The target is a DUF2541 family protein from Rhizobium, possibly a single domain of it: MKLLLTTTLLFIFTALASAHACAVPRPAFSGLFEADVIIRGTFINYEVLKMHSKARVTFEVSEILKGSAGHGELSAVWEHSNVPDRWNGPKDAIVALRRSGTAEADYSIVQPRCGLAEISGAKDKRTIVRVIGRMSK

The starting design is a 78-residue minibinder: SEEEEQEAELIKLNKKFNKLVADIGDKDPKDTLKKAIKVKEALIKFVEKHGSSELYEQVEQNIKDGIEIVSALVDDDD

In silico complex, binder last:
Amino acid sequence: MKLLLTTTLLFIFTALASAHACAVPRPAFSGLFEADVIIRGTFINYEVLKMHSKARVTFEVSEILKGSAGHGELSAVWEHSNVPDRWNGPKDAIVALRRSGTAEADYSIVQPRCGLAEISGAKDKRTIVRVIGRMSK
Amino acid sequence: SEEEEQEAELIKLNKKFNKLVADIGDKDPKDTLKKAIKVKEALIKFVEKHGSSELYEQVEQNIKDGIEIVSALVDDDD
């Protein structure tokens, strides 16, 4: 009984502290090193799984910039406090991904707790490759 | 209040800085770095005037991370 109450209170406190810490979001590209895989792909489909908080996004992979993945179709879950109801990213996108352990998709889109989803246009490819190469050292 | 105005200024500096980093692919990285350093200088003047806070420390870390990102592109001379 006491251990469960203490654990519950700790989780509630951590969530509240995280919300207050998000008044000043992290800059773009700061989440790139959290990615298991970074792909370039064409947006194909967007399925809302939970309004404003979760969607499944499908890409046709054209290029792998970091890690290993198959070419062809790739699905990722986008889950955060403010996920759009429609795809608002580029048609030709660079997306940072973590491997997911859920049945909803094999991947999830990287979005730091207090940051932007790591979804960029293909025009940012050179920047992303340089940042990955430099910050990995 | 004074505290609310100070926090609003920190949020404004962070937003200005994040726009610089977000636009880096469309700009000369040397010019972006100059503007980013000016935001860092404004933050230094802020802390000299008002002292440190938890929100200040988060903005300071965000600016350090962003300058490292921008500097990687400036230093990559082919």

The site has two parts. A target loop, A23 to F29, offers small nonpolar side chains, exposed backbone and an aromatic ring. Beside it, a helical stretch from K123 to R134 mixes charged residues with T127 and V131. The binder lays helices 1 and 3 against the loop, and the end of helix 3 reaches the target's arginines.

All structures and binding changes here are computed predictions, with no laboratory measurement behind them. Each variant is built on, and compared with, the best design so far, called the incumbent. Changes always refer to binder residues.

## Variant 1: A22G+I24F+Q58M

Binder A22 grazes target A28, I24 rests on target F29, and Q58 lies against target A21 and V24. The variant is expected to reduce affinity sharply. No reliable bound structure emerges. Glycine may loosen helix 1, or phenylalanine may crowd target F29, but the effects cannot be separated.

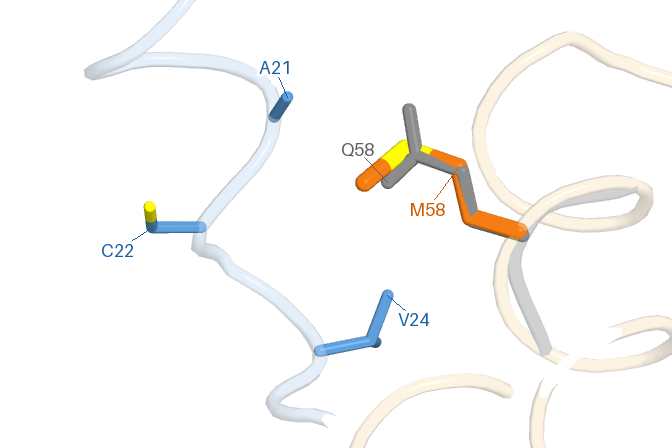
Q58M overlaid on the earlier pose near target A21, C22 and V24, with the old side chain gray, the new one orange and target residues blue. The close-ups each come from a single predicted structure, whose polar contacts are dashed; the text counts only contacts that most of the models share.

## Variant 2: D26E+Q58N+A72M

Binder D26 only brushes target K123, Q58 contacts target A21 and V24, and A72 meets target R134. A large drop in affinity is predicted. E26 forms a salt bridge with target K123 and M72 reaches target F33 as well as R134, but the shorter N58 hardly touches the loop. That thinner contact may outweigh the gains.

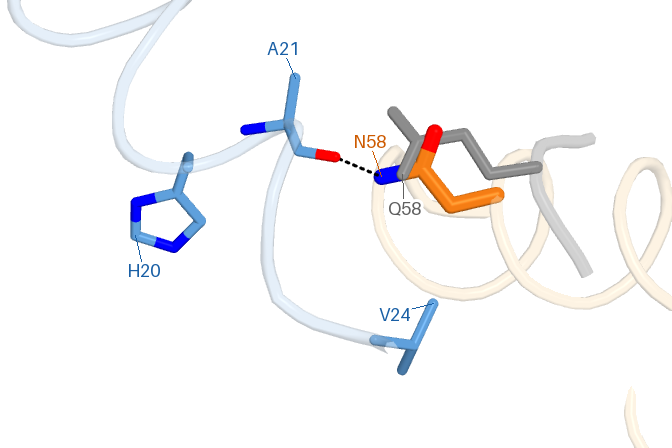
Q58N beside target H20, A21 and V24.

## Variant 3: I11G+V21Y+Q58N

Binder I11 covers target A23, V21 sits on target P27, and Q58 lies against target A21 and V24. These changes are expected to reduce affinity. Y21 adds a hydrogen bond to the backbone of target A28, and N58 makes one to that of target A21. However, G11 has no lasting contact, and binder N14 and N18 lose their bonds to the target P25 backbone, suggesting that helix 1 sits less well.

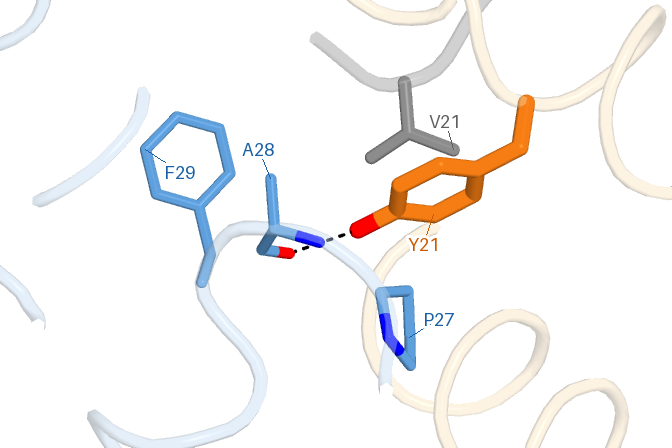
V21Y with target P27, A28 and F29.

## Variant 4: I11V+I24D+D76R

Binder I11 and I24 contact target A23 and F29 respectively, while D76 pairs with target R130. Predicted affinity falls steeply, and the binder finds no dependable placement. Plausibly, aspartate is a poor partner for an aromatic ring, and R76 turns attraction to target R130 into repulsion.

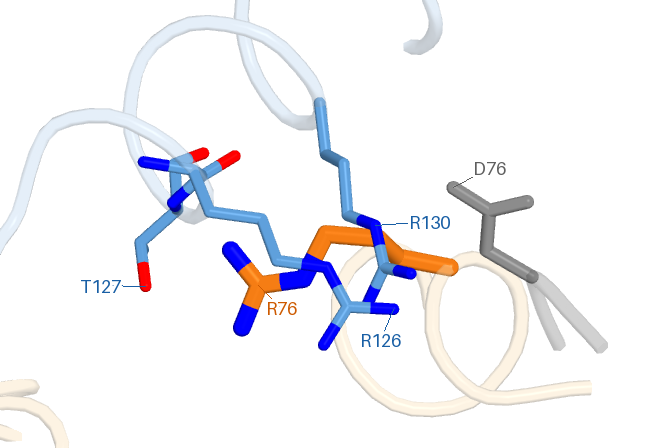
D76R overlaid on the earlier pose near target R126, T127 and R130.

## Variant 5: I69M

Binder I69, in helix 3, nestles against target F29 and S30. This change alone is expected to reduce affinity greatly. The bound arrangement becomes uncertain. Both side chains are hydrophobic, so shape probably matters: compact, branched isoleucine may fit where long, flexible methionine does not.

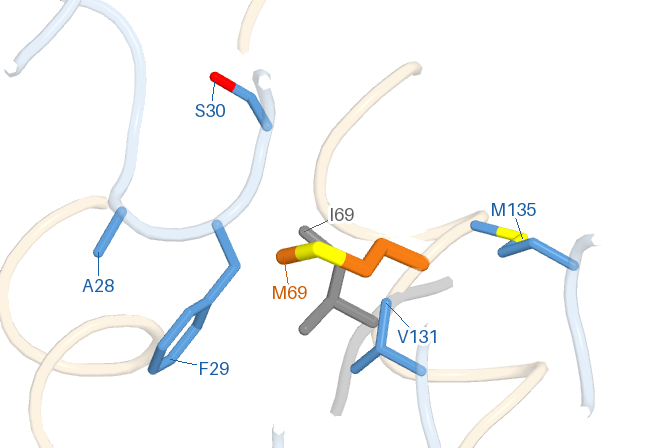
I69M among target A28, F29, S30, V131 and M135.

## Variant 6: N14K+L55A

Binder N14 and L55 both touch target V24, and N14 also hydrogen-bonds to the target P25 backbone. Much weaker binding is predicted, with no trustworthy complex to inspect. Lysine may be unable to copy the short amide's bond, and alanine probably leaves target V24 less covered.

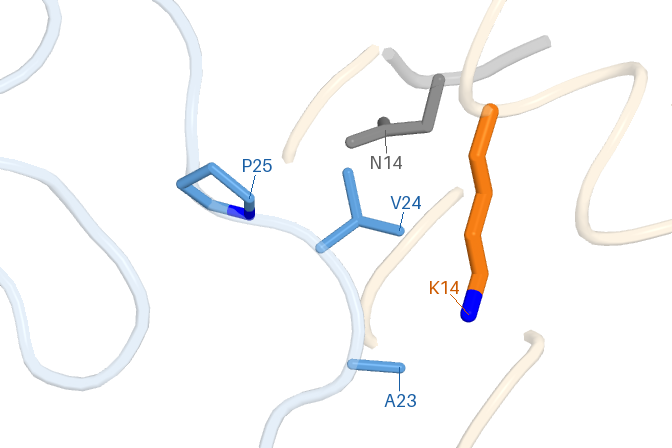
N14K beside target A23, V24 and P25.

## Variant 7: L10K+D78F

Binder L10 just reaches target V24, and the terminal D78 has no stable partner. The pair is expected to reduce affinity severely. No convincing binding mode remains, which such sparse contacts do not explain. One possibility is that making the binder more positive disfavors its approach to a site rich in arginine.

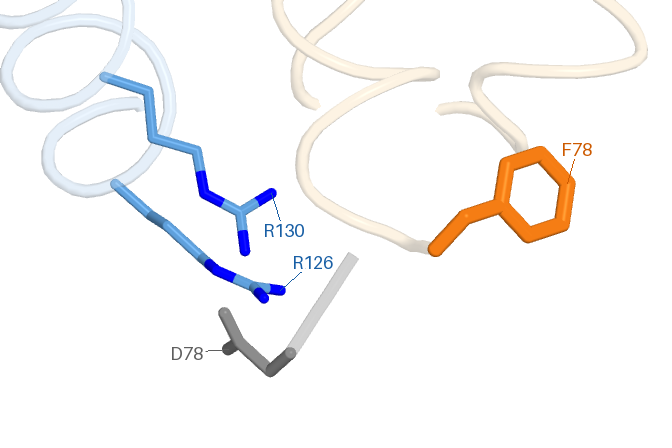
D78F overlaid on the earlier pose near target R126 and R130.

## Variant 8: A72L+L73Q

Near the end of helix 3, binder A72 touches target R134, and L73 lies on target T127 and R130. This variant is expected to enhance affinity and becomes the incumbent. L72 rests on target V131, its backbone hydrogen-bonds to target R130, and Q73 stays against target T127. Leucine likely covers a nonpolar spot beyond alanine's reach, while glutamine suits the more polar surroundings next to it.

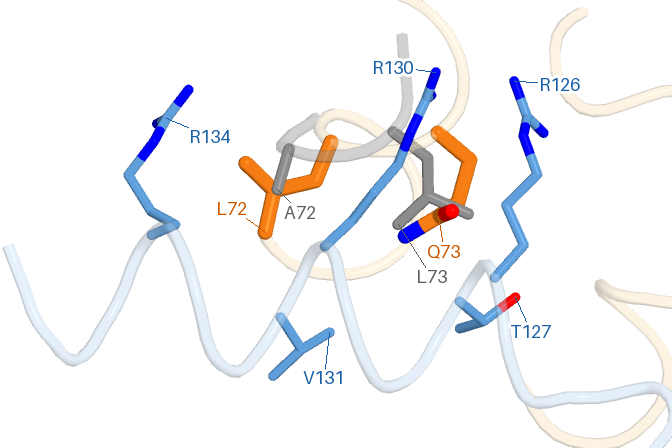
A72L and L73Q with target R126, T127, R130, V131 and R134.

## Variant 9: D26N+E54D+Q73L

In the new incumbent, binder D26 forms a salt bridge with target K123, E54 has no regular partner, and Q73 touches target T127. The changes are expected to reduce affinity. Neutral N26 lets go of the target, D54 skims target H20, and L73 lies on target R130 and V131. Binder N62 also loses its bond to the target V24 backbone. The missing polar interactions may be responsible, so this is no clean test of position 73.

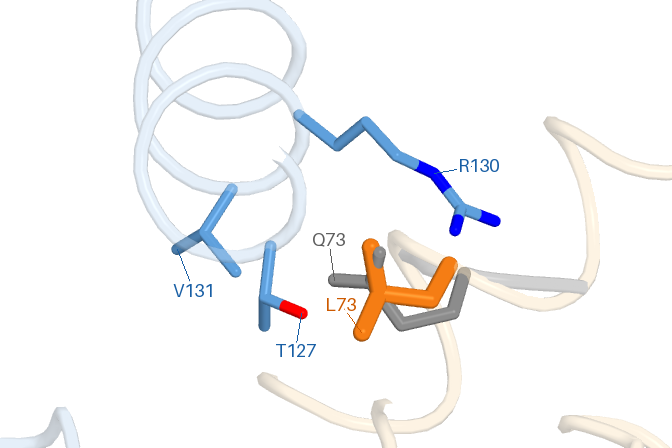
Q73L near target T127, R130 and V131, with the old binder overlaid on the new pose.

## Variant 10: D65F

Binder D65, in helix 3, makes no persistent contact. Replacing it is expected to enhance affinity, and F65 is carried forward. The ring settles against target P27, F29, S30 and F33, although binder I69 gives up target F29. An aromatic side chain probably suits this largely nonpolar patch better than a carboxylate, which is costly to take out of water.

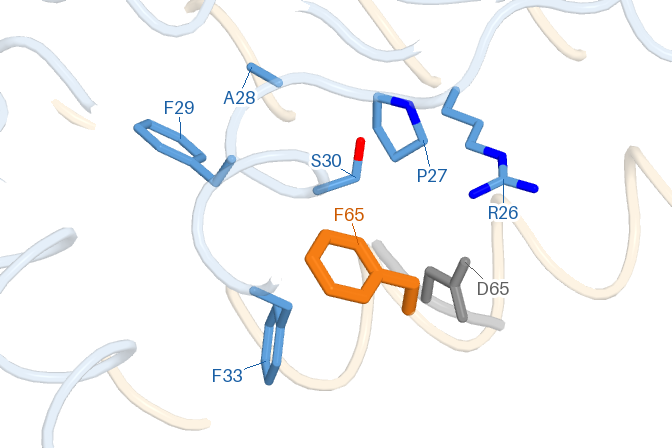
D65F with target R26, P27, A28, F29, S30 and F33.

## Variant 11: I69M+D76A

Binder I69 now contacts target V131, and D76 remains paired with target R130. The prediction is a heavy loss of affinity, without a well-defined complex. I69M was damaging alone in variant 5 and could account for this, leaving the cost of removing the D76 charge unknown.

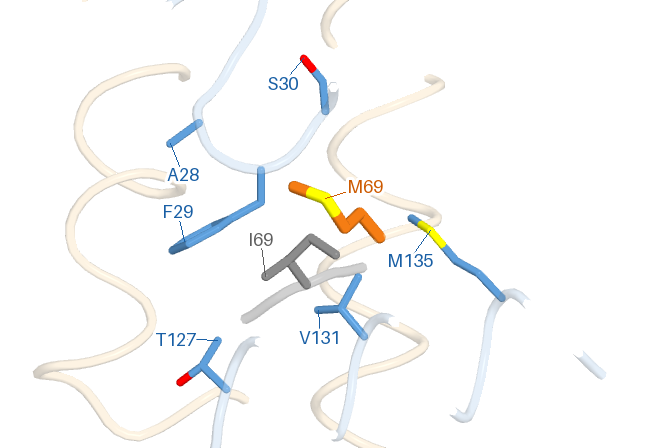
I69M among target A28, F29, S30, T127, V131 and M135.

## Variant 12: I24V+G25S+L55M

Binder I24 leans on target F29, G25 lightly touches target K123 and D124, and L55 contacts target H20 and V24. Together the changes are expected to enhance affinity, and all three enter the incumbent. Binder S25 hydrogen-bonds to target D124 and T127, M55 stays on target V24, and the new valine only grazes target F29 and T127. Binder I69 returns to target F29 as F65 leaves it and P27. The serine hydroxyl is an appealing explanation, but it is never tested alone.

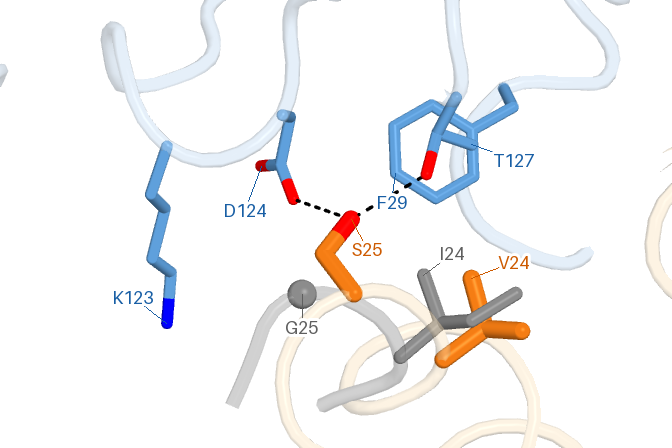
G25S and I24V near target F29, K123, D124 and T127.

## Variant 13: E4A+D23N+S53T

Binder E4 and D23 in helix 1, and S53 in a loop, have no sustained target contact. Affinity is expected to stay about the same, and the incumbent stands. The replacements also stay clear of the target, which probably explains the tolerance.

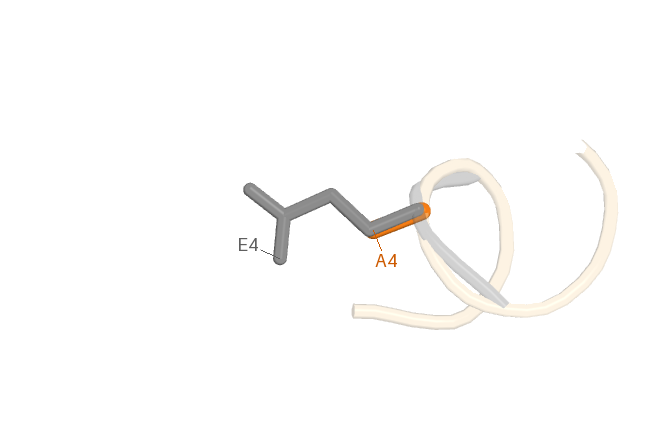
E4A with the old binder overlaid on the new pose, and no target residue close enough to draw.

## Variant 14: I69V+Q73S+V74E

Binder I69 rests on target F29, Q73 contacts and hydrogen-bonds to target T127 and R130, and V74 has no steady partner. This combination is expected to reduce affinity. V69 keeps target F29 and adds V131 and M135, while E74 remains unengaged. S73 scarcely reaches either former partner, so serine may be too short, though binder N14 also exchanges its backbone bond from target P25 to A23.

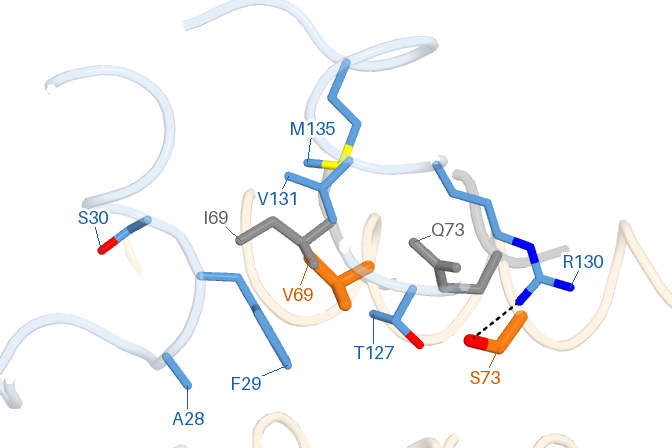
I69V and Q73S with target A28, F29, S30, T127, R130, V131 and M135.

## Variant 15: Q58F+L72I

Binder Q58 touches target V24, while L72 lies on target V131 and R134 and bonds through its backbone to target R130. Lower affinity is predicted. F58 contacts target A21 instead of V24, and I72 keeps its neighbors but lacks the hydrogen bond. Either loss could matter, as could isoleucine's weaker preference for helices.

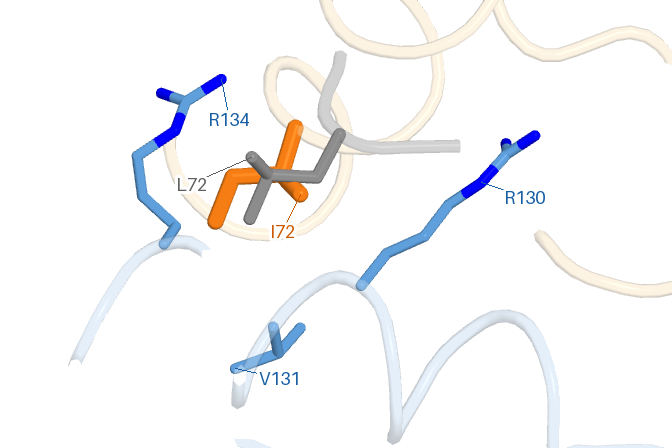
L72I beside target R130, V131 and R134.

## Variant 16: K30R+V47G

Binder K30 and V47 belong to helix 2 and have no lasting target contact. Predicted affinity is essentially unchanged, so neither change is kept. Both replacements likewise miss the target. Binder L72 loses its backbone bond to target R130 here too, which suggests that this loss alone does not explain variant 15.

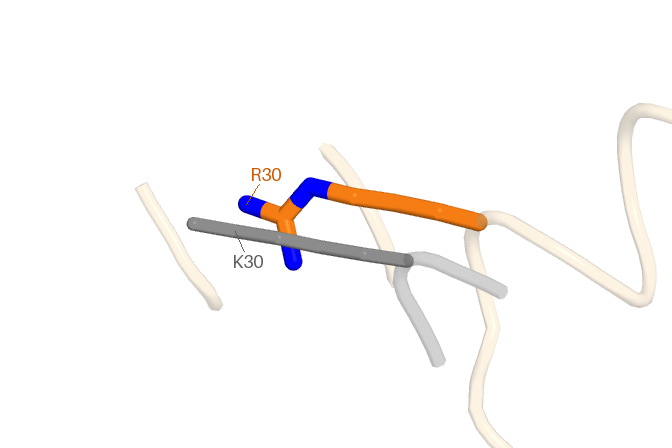
K30R, with no target residue close enough to draw.

## The final design

The best design is variant 12, carrying I24V+G25S+L55M+D65F+A72L+L73Q. It is expected to enhance affinity greatly over the start, and its interface is predicted with confidence.

Its sequence is: SEEEEQEAELIKLNKKFNKLVADVSDKDPKDTLKKAIKVKEALIKFVEKHGSSEMYEQVEQNIKFGIEIVSLQVDDDD

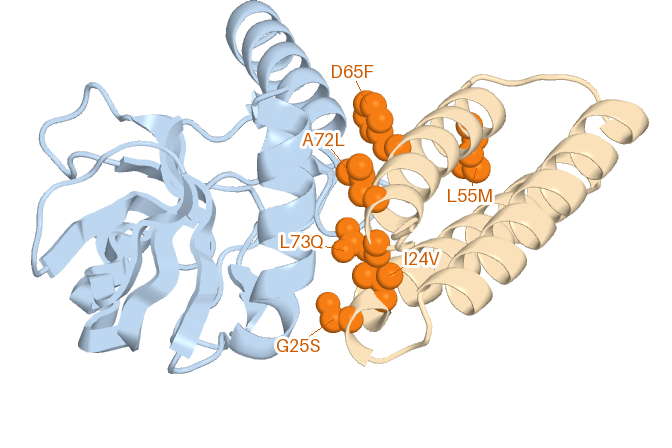
The final complex, with the target pale blue, the binder pale orange and side chains that differ from the start as orange spheres.

## What this target wants

Along the target loop, the predictions favor nonpolar cover combined with amides that bond to exposed backbone. Binder I11 covers target A23; M55, Q58 and V59 surround target V24; and F17 and V21 meet target P27. Binder N14, N18 and N62 supply the backbone hydrogen bonds. Compact, branched I69 suits target F29. Phenylalanine is favored over aspartate at binder position 65, although its initial contacts are not prominent in the final model.

Along the target's helical stretch, the favored designs place leucine at binder position 72 against target V131, glutamine at 73 beside target T127 and R130, and serine at 25 within reach of target D124 and T127. These arrived in combinations, so their individual contributions are uncertain. Acidic binder residues D26, E68 and D75 pair with target K123, R134 and R130 respectively.

The clearest thing to avoid is methionine at binder position 69. With less certainty, the predictions also disfavor stripping side chains from around target A23 and V24, replacing binder Q58, shortening binder Q73, and removing or reversing negative charge near the target's basic residues.